Tuning a nanobody against bacterial PurS

The starting design is a nanobody modelled against PurS, a subunit of bacterial phosphoribosylformylglycinamidine synthase.

Target sequence: MQFACEIIISPRSDILDPEGDAIGRSLARLNFSGASEVRVGKYMTLQVEADSAEQARERVGEMCKALLVNPITEDYEVSVNQL

Starting nanobody: QVQLVESGGGLVQAGDSLRLSCAASGRTSIIRGMAWFRQAPGKEREFVAAISWHGRFPYYADSVRGRFTISKDNAKNTVNLRMNSLKSEDTAIYYCAAALRGLGDEYYKEELYNYWGQGTQVTVSS

The two are predicted to dock like this:
């Protein structure tokens, strides 16, 4: 079976986000006052062949731990849906 | 420190609905996800449902999927569990738990959760 997978990757709340910080400073220079705590993450999609949604989620979790997510600086969430 | 307080437990009849709430207080900005676990008499505590602090992806144990709904109220720092079509096997003490890391793919594991409430009793009679 084929599964459509979504992955949301975000900086850990206790870790600096240099890209978000840089964007925040740029917004201020462009006179967009009142913005703060800019955080930048990643949204990924992929398709996985698996025997069940549970197996698909487990396989994507392994991909996250092995490659897609930096466990020191990032958190992630996974959603799977059968195609 | 994070403190979690459950409410909404009680005695109901099979087939009824019940809504549990868990209010988080203290340093709630460090919370990345919340969950409900339950423990029936003489059994190990088991996962029921979880939701990320963003509120985007809910997770359910197979035994409650389709009957229970977890939701989050960001303005009040509360997580709710709506329990429909209750059965006698849903009788348990329900515990709220909070994680300091994203739920990932291991949302069902007790070890992920750093803070726990004292529990609220749900009793379903026939």

Numbering runs sequentially along each chain, without an antibody scheme. All structures and outcomes here are model predictions, so experiments could tell a different story.

The nanobody's CDR3 loop runs along a target strand, where binder R101, G102 and G104 bond to target residues E74 through Y76. Binder D105 and E106 form salt bridges with target K65 on a neighboring helix. In CDR2, S52 hydrogen-bonds to target E77, while R56 and F57 rest against target I8. From CDR1, R32 touches target S13.

1. Q: What does Y59E do in CDR2? A: The modelled interface holds about level, and the mutation is not kept. The tyrosine only grazes target E77 and V78, whereas glutamate forms a salt bridge with target R57. The charges match, but the pairing brings no clear gain.

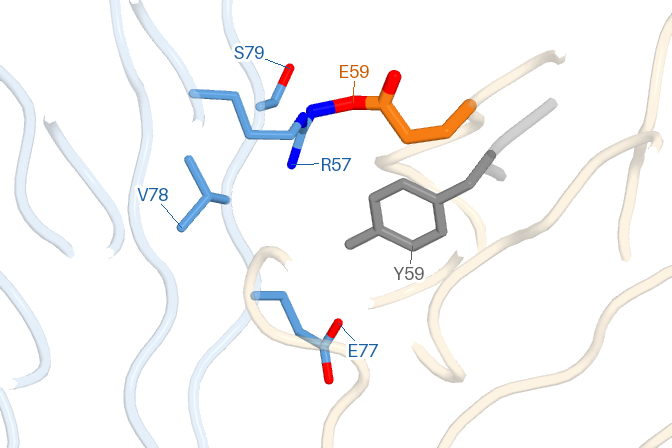
Y59E near target R57, E77 and V78, with the old side chain gray, the new one orange and target residues blue. These views use one predicted model apiece and draw its polar contacts as dashes; only those that persist from model to model count as bonds in the text.

2. Q: How does R56F+R101Y+L103N fare across CDR2 and CDR3? A: It is expected to hurt and is dropped. The mutant cannot be placed reliably, so its contacts are unknown. Tyrosine cannot reproduce binder R101's salt bridge with target D75, a plausible cost, though any of these mutations could be responsible.

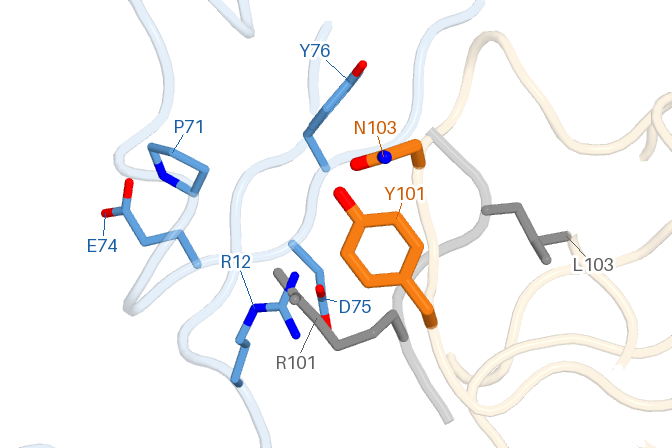
R101Y and L103N beside target R12, P71, D75 and Y76.

3. Q: What about swapping arginine for lysine, with R56K+R101K? A: The modelled interface deteriorates, leaving the docking uncertain and the starting design in place. Lysine keeps the charge but lacks the branched tip with which binder R101 can reach both target D75 and the backbone of P71 and E74. That may matter, although position 56 also changes.

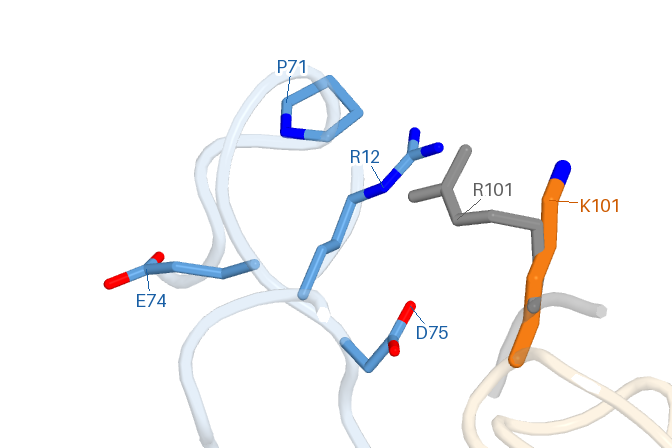
R101K near target R12, P71, E74 and D75.

4. Q: What happens with R32I+L103D+D105E in CDR1 and CDR3? A: This combination is expected to hurt, and it is discarded without a dependable binding arrangement. Binder D105 normally links target K65 and Y76, and a longer acid might fit less well. Replacing R32, which touches target S13, or adding charge beside target Y76 could also contribute.

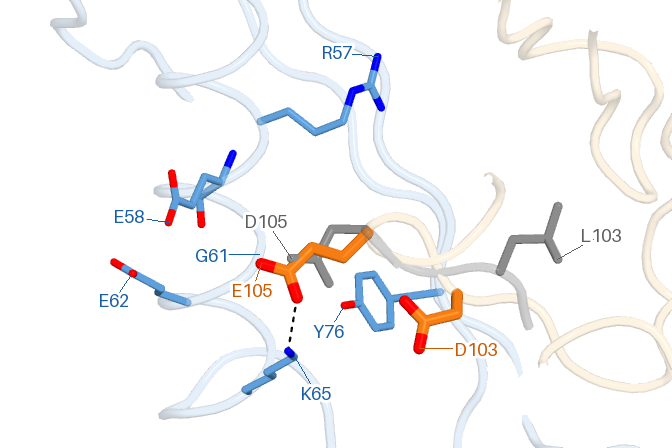
D105E and L103D near target G61, K65 and Y76.

5. Q: How does G102F play out in CDR3? A: Little change is expected, so the starting design stays. Phenylalanine retains glycine's backbone bond to target D75, adds backbone pairing with Y76 and leans on E77. However, binder E106 loses its salt bridge to target K65, perhaps offsetting the gains.

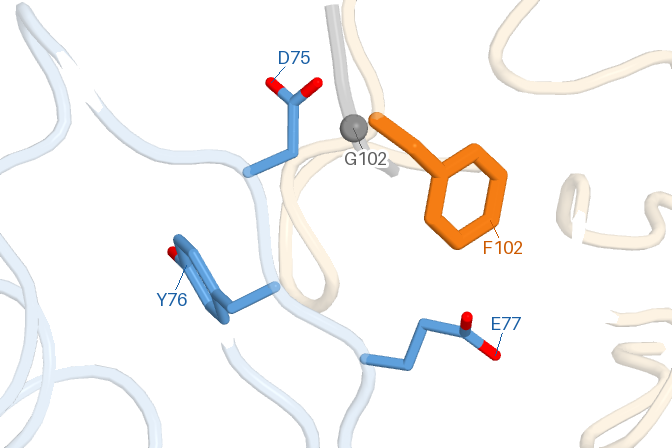
G102F alongside target D75, Y76 and E77.

6. Q: And G102A, at the same position? A: The modelled interface deteriorates, with no trustworthy placement, and alanine is rejected. Crowding alone seems unlikely, since the much larger phenylalanine fits. The contacts do not explain the difference.

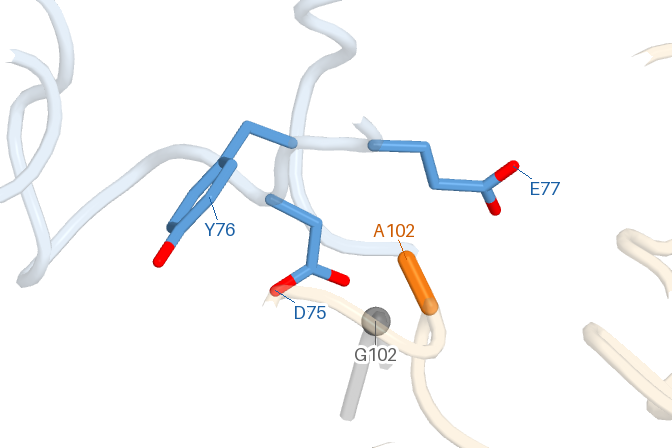
G102A alongside target D75, Y76 and E77.

7. Q: What does R56N do in CDR2? A: The modelled interface improves greatly, making this the best design so far. Arginine lies against target I8, while asparagine makes no lasting target contact. Instead, the backbones of binder H54 and G55 gain hydrogen bonds to target E77. Asparagine often suits tight turns, so it may help the loop settle around that glutamate.

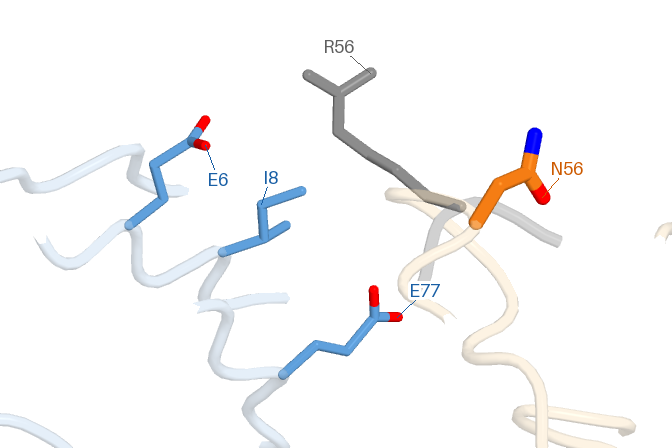
R56N near target E6, I8 and E77.

8. Q: With N56 in place, how does S52H+F57I+Y59W fare in CDR2? A: It is expected to hurt badly, and the mutant, whose docking is unresolved, is dropped. All the replaced residues engage the target: S52 bonds to E77, F57 covers I8 and E77 through S79, and Y59 now contacts R57 and bonds to the V78 backbone. Their separate costs are unknown.

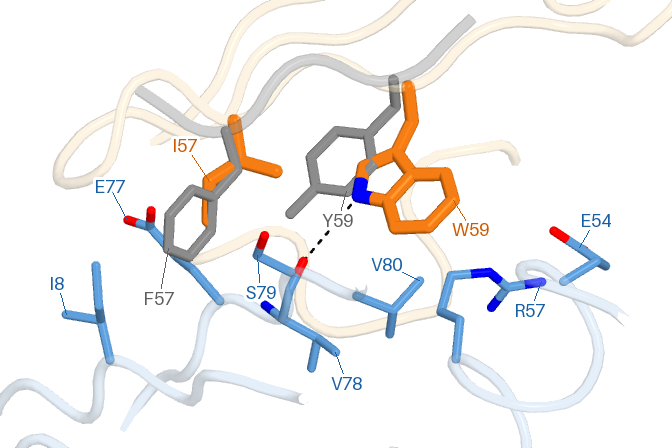
F57I and Y59W near target I8, R57, E77 and V78.

9. Q: What comes of N56L+E111D, in CDR2 and CDR3? A: The modelled interface deteriorates sharply, so neither is kept. Neither original residue holds a steady target contact, and the mutant has no reliable placement. Leucine might undo the loop shape that asparagine supports, but E111D could also be involved.

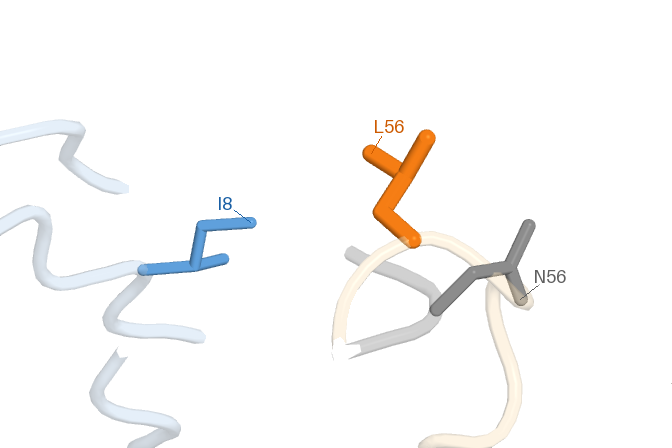
N56L near target I8.

10. Q: How about S52N+G102L+Y107W across the same loops? A: Expected to hurt substantially, this mutant is set aside with its position on the target unclear. It enlarges binder S52 beside target E77, G102 beside target D75, and Y107 against target R57. Added bulk may disturb the fit, but no single mutation can be blamed.

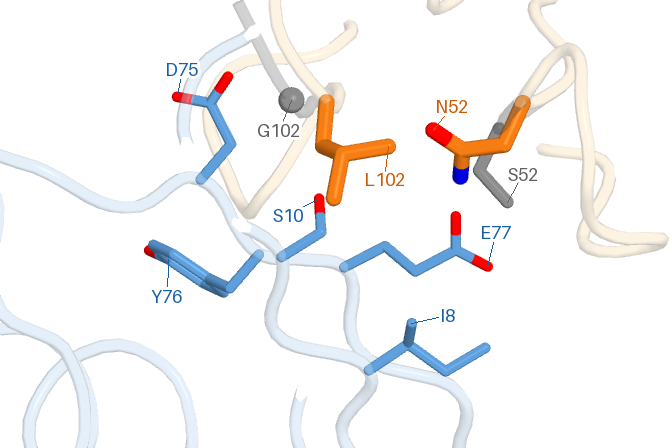
G102L and S52N near target S10, D75, Y76 and E77.

11. Q: What follows from I30S+S52T+D105G, one in each CDR? A: The modelled interface deteriorates markedly, and the mutant is discarded. Binder position 30 still just brushes target S13. Threonine touches target E77 without serine's hydrogen bond, and the backbone bonds to E77 shift from CDR2 to CDR3. Glycine gives up aspartate's links to target K65 and Y76. These lost polar anchors probably outweigh the new contacts.

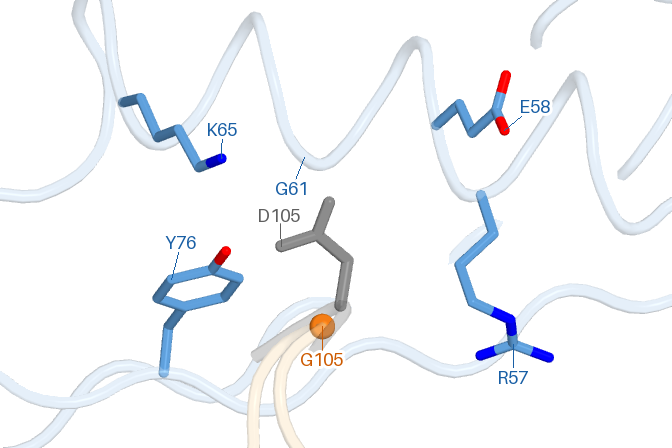
D105G near target G61, K65 and Y76.

12. Q: What does G104R+Y107Q do in CDR3? A: It is expected to hurt a great deal and is not retained. Arginine gains a salt bridge to target D75, but glycine's backbone pairing with target Y76 disappears. Glutamine loses tyrosine's contact with target R57, and binder D105 lets go of target K65. The new charge pair appears to come at the expense of the loop's seating.

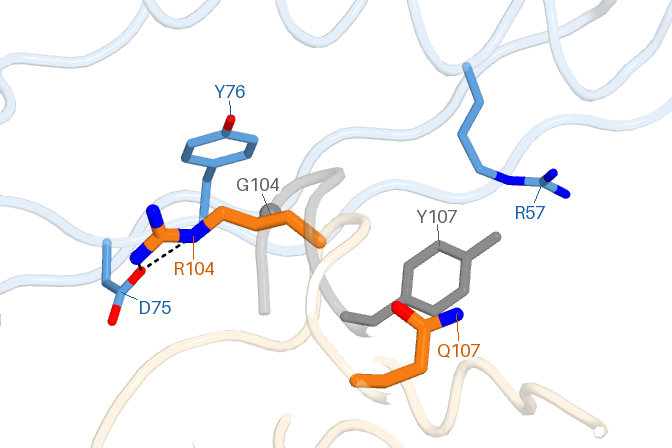
G104R and Y107Q near target R57, D75 and Y76.

13. Q: What is the effect of F57N alone in CDR2? A: The modelled interface deteriorates severely, with no convincing docking, so phenylalanine stays. Its ring spans target I8, E77, V78 and S79. A small polar side chain probably cannot cover this patch of sheet.

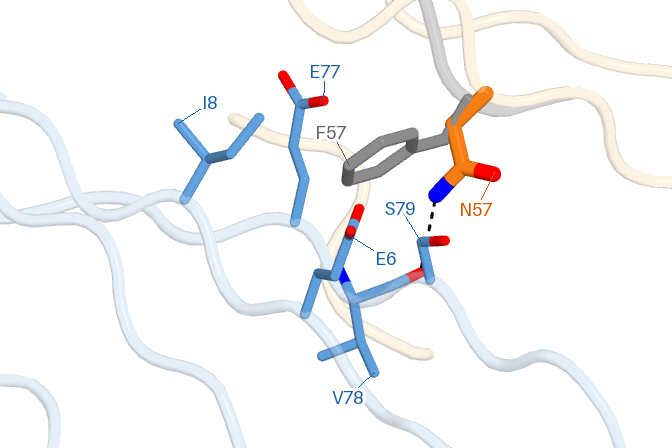
F57N near target I8, E77, V78 and S79.

14. Q: How does G104L+Y107R fare in CDR3? A: This pair is expected to hurt heavily and is dropped, its binding arrangement uncertain. Leucine may disrupt glycine's backbone pairing with target Y76, while arginine could put a like charge beside target R57. Either might explain the result.

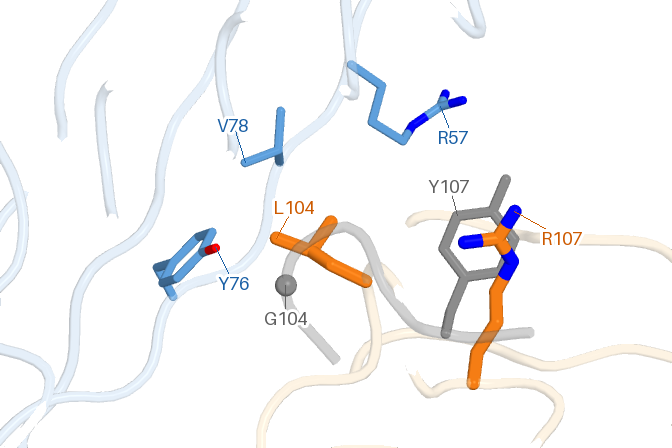
G104L and Y107R near target R57, Y76 and V78.

15. Q: What about I30Q+F57W, in CDR1 and CDR2? A: It is expected to help and becomes the best design so far. Tryptophan keeps phenylalanine's contacts and extends to target E6. Glutamine, like isoleucine, only skims target S13. Binder H54 gains contact with target I8, while binder R32 leaves S13. The broader ring is a plausible contributor, though it is not tested alone.

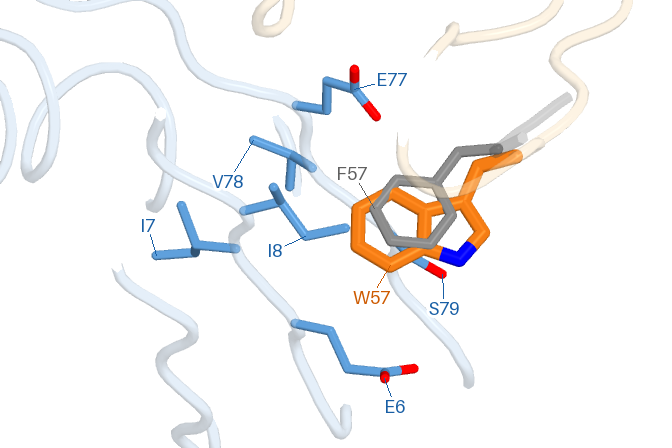
F57W near target E6, I8, E77, V78 and S79.

16. Q: What happens with G33A+G102F+L103F in CDR1 and CDR3? A: The modelled interface improves, and all three mutations carry forward. Binder F102 again adds backbone pairing with target Y76 and contact with E77. F103 settles against target P71 and Y76, where leucine only grazes Y76. Position 33 remains without steady target contact, but binder R32 gains a salt bridge to target D75 and joins Q30 against target S13. Binder W53 and H54 lose some contact with target E77. Since G102F alone changes little in the starting design, the gain may depend on its companions or on the mutations already kept.

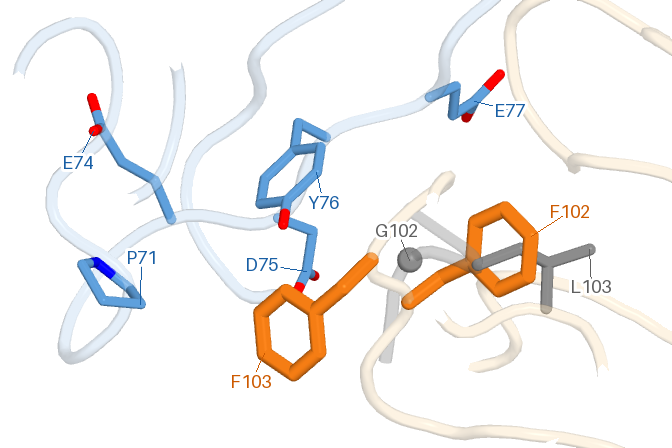
G102F and L103F beside target P71, D75, Y76 and E77.

17. Q: What does S52K do in CDR2? A: The modelled interface deteriorates steeply, and serine is retained. Lysine touches target E77 but hydrogen-bonds to target S10 instead. The backbone bonds to E77 move from binder H54 and G55 to N56 and W57. Despite the attractive charge, the long side chain appears to displace the loop.

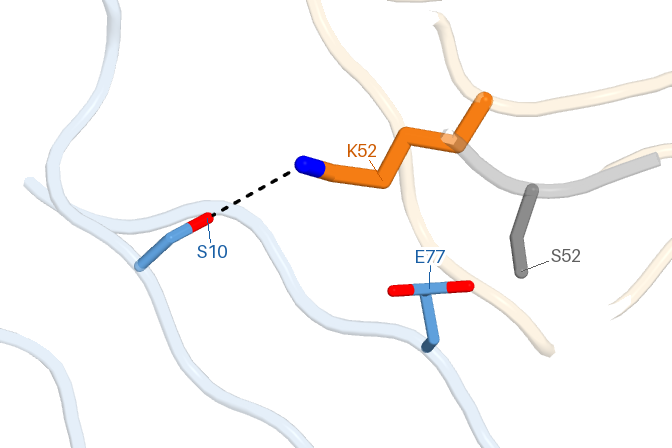
S52K near target S10 and E77.

The best design overall is mutant 16, carrying I30Q+G33A+R56N+F57W+G102F+L103F. Its interface is confidently modelled and is predicted to be far better than the starting one.

Final nanobody: QVQLVESGGGLVQAGDSLRLSCAASGRTSQIRAMAWFRQAPGKEREFVAAISWHGNWPYYADSVRGRFTISKDNAKNTVNLRMNSLKSEDTAIYYCAAALRFFGDEYYKEELYNYWGQGTQVTVSS

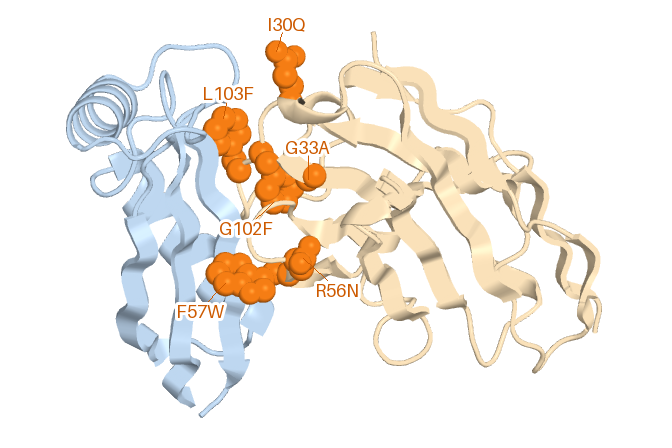
The final complex, with the target pale blue, the binder pale orange and side chains that differ from the start as orange spheres.

The predictions favor a binder that grips the target strand from E74 to S79. In CDR2, that means small, hydrogen-bonding S52 and the H54 and G55 backbones around target E77, with asparagine at 56 apparently supporting the loop. Binder position 57 favors a broad aromatic ring over target I8 and its neighbors.

In CDR3, the favored arrangement has R101 pairing with target D75, aided by R32 from CDR1, and the backbones of F102 and G104 bonding to target Y76. Binder F103 covers target P71 and Y76, acidic D105 and E106 meet target K65, and aromatic Y59 and Y107 lie against target R57.

The clearest substitutions to avoid are lysine at binder position 52, asparagine at 57 and alanine at 102. Replacing R101, G104, D105 or Y107 also looks risky, though that evidence comes only from combined mutations. A new salt bridge alone is no assurance of a gain, especially when it comes with lost backbone bonds along the target strand.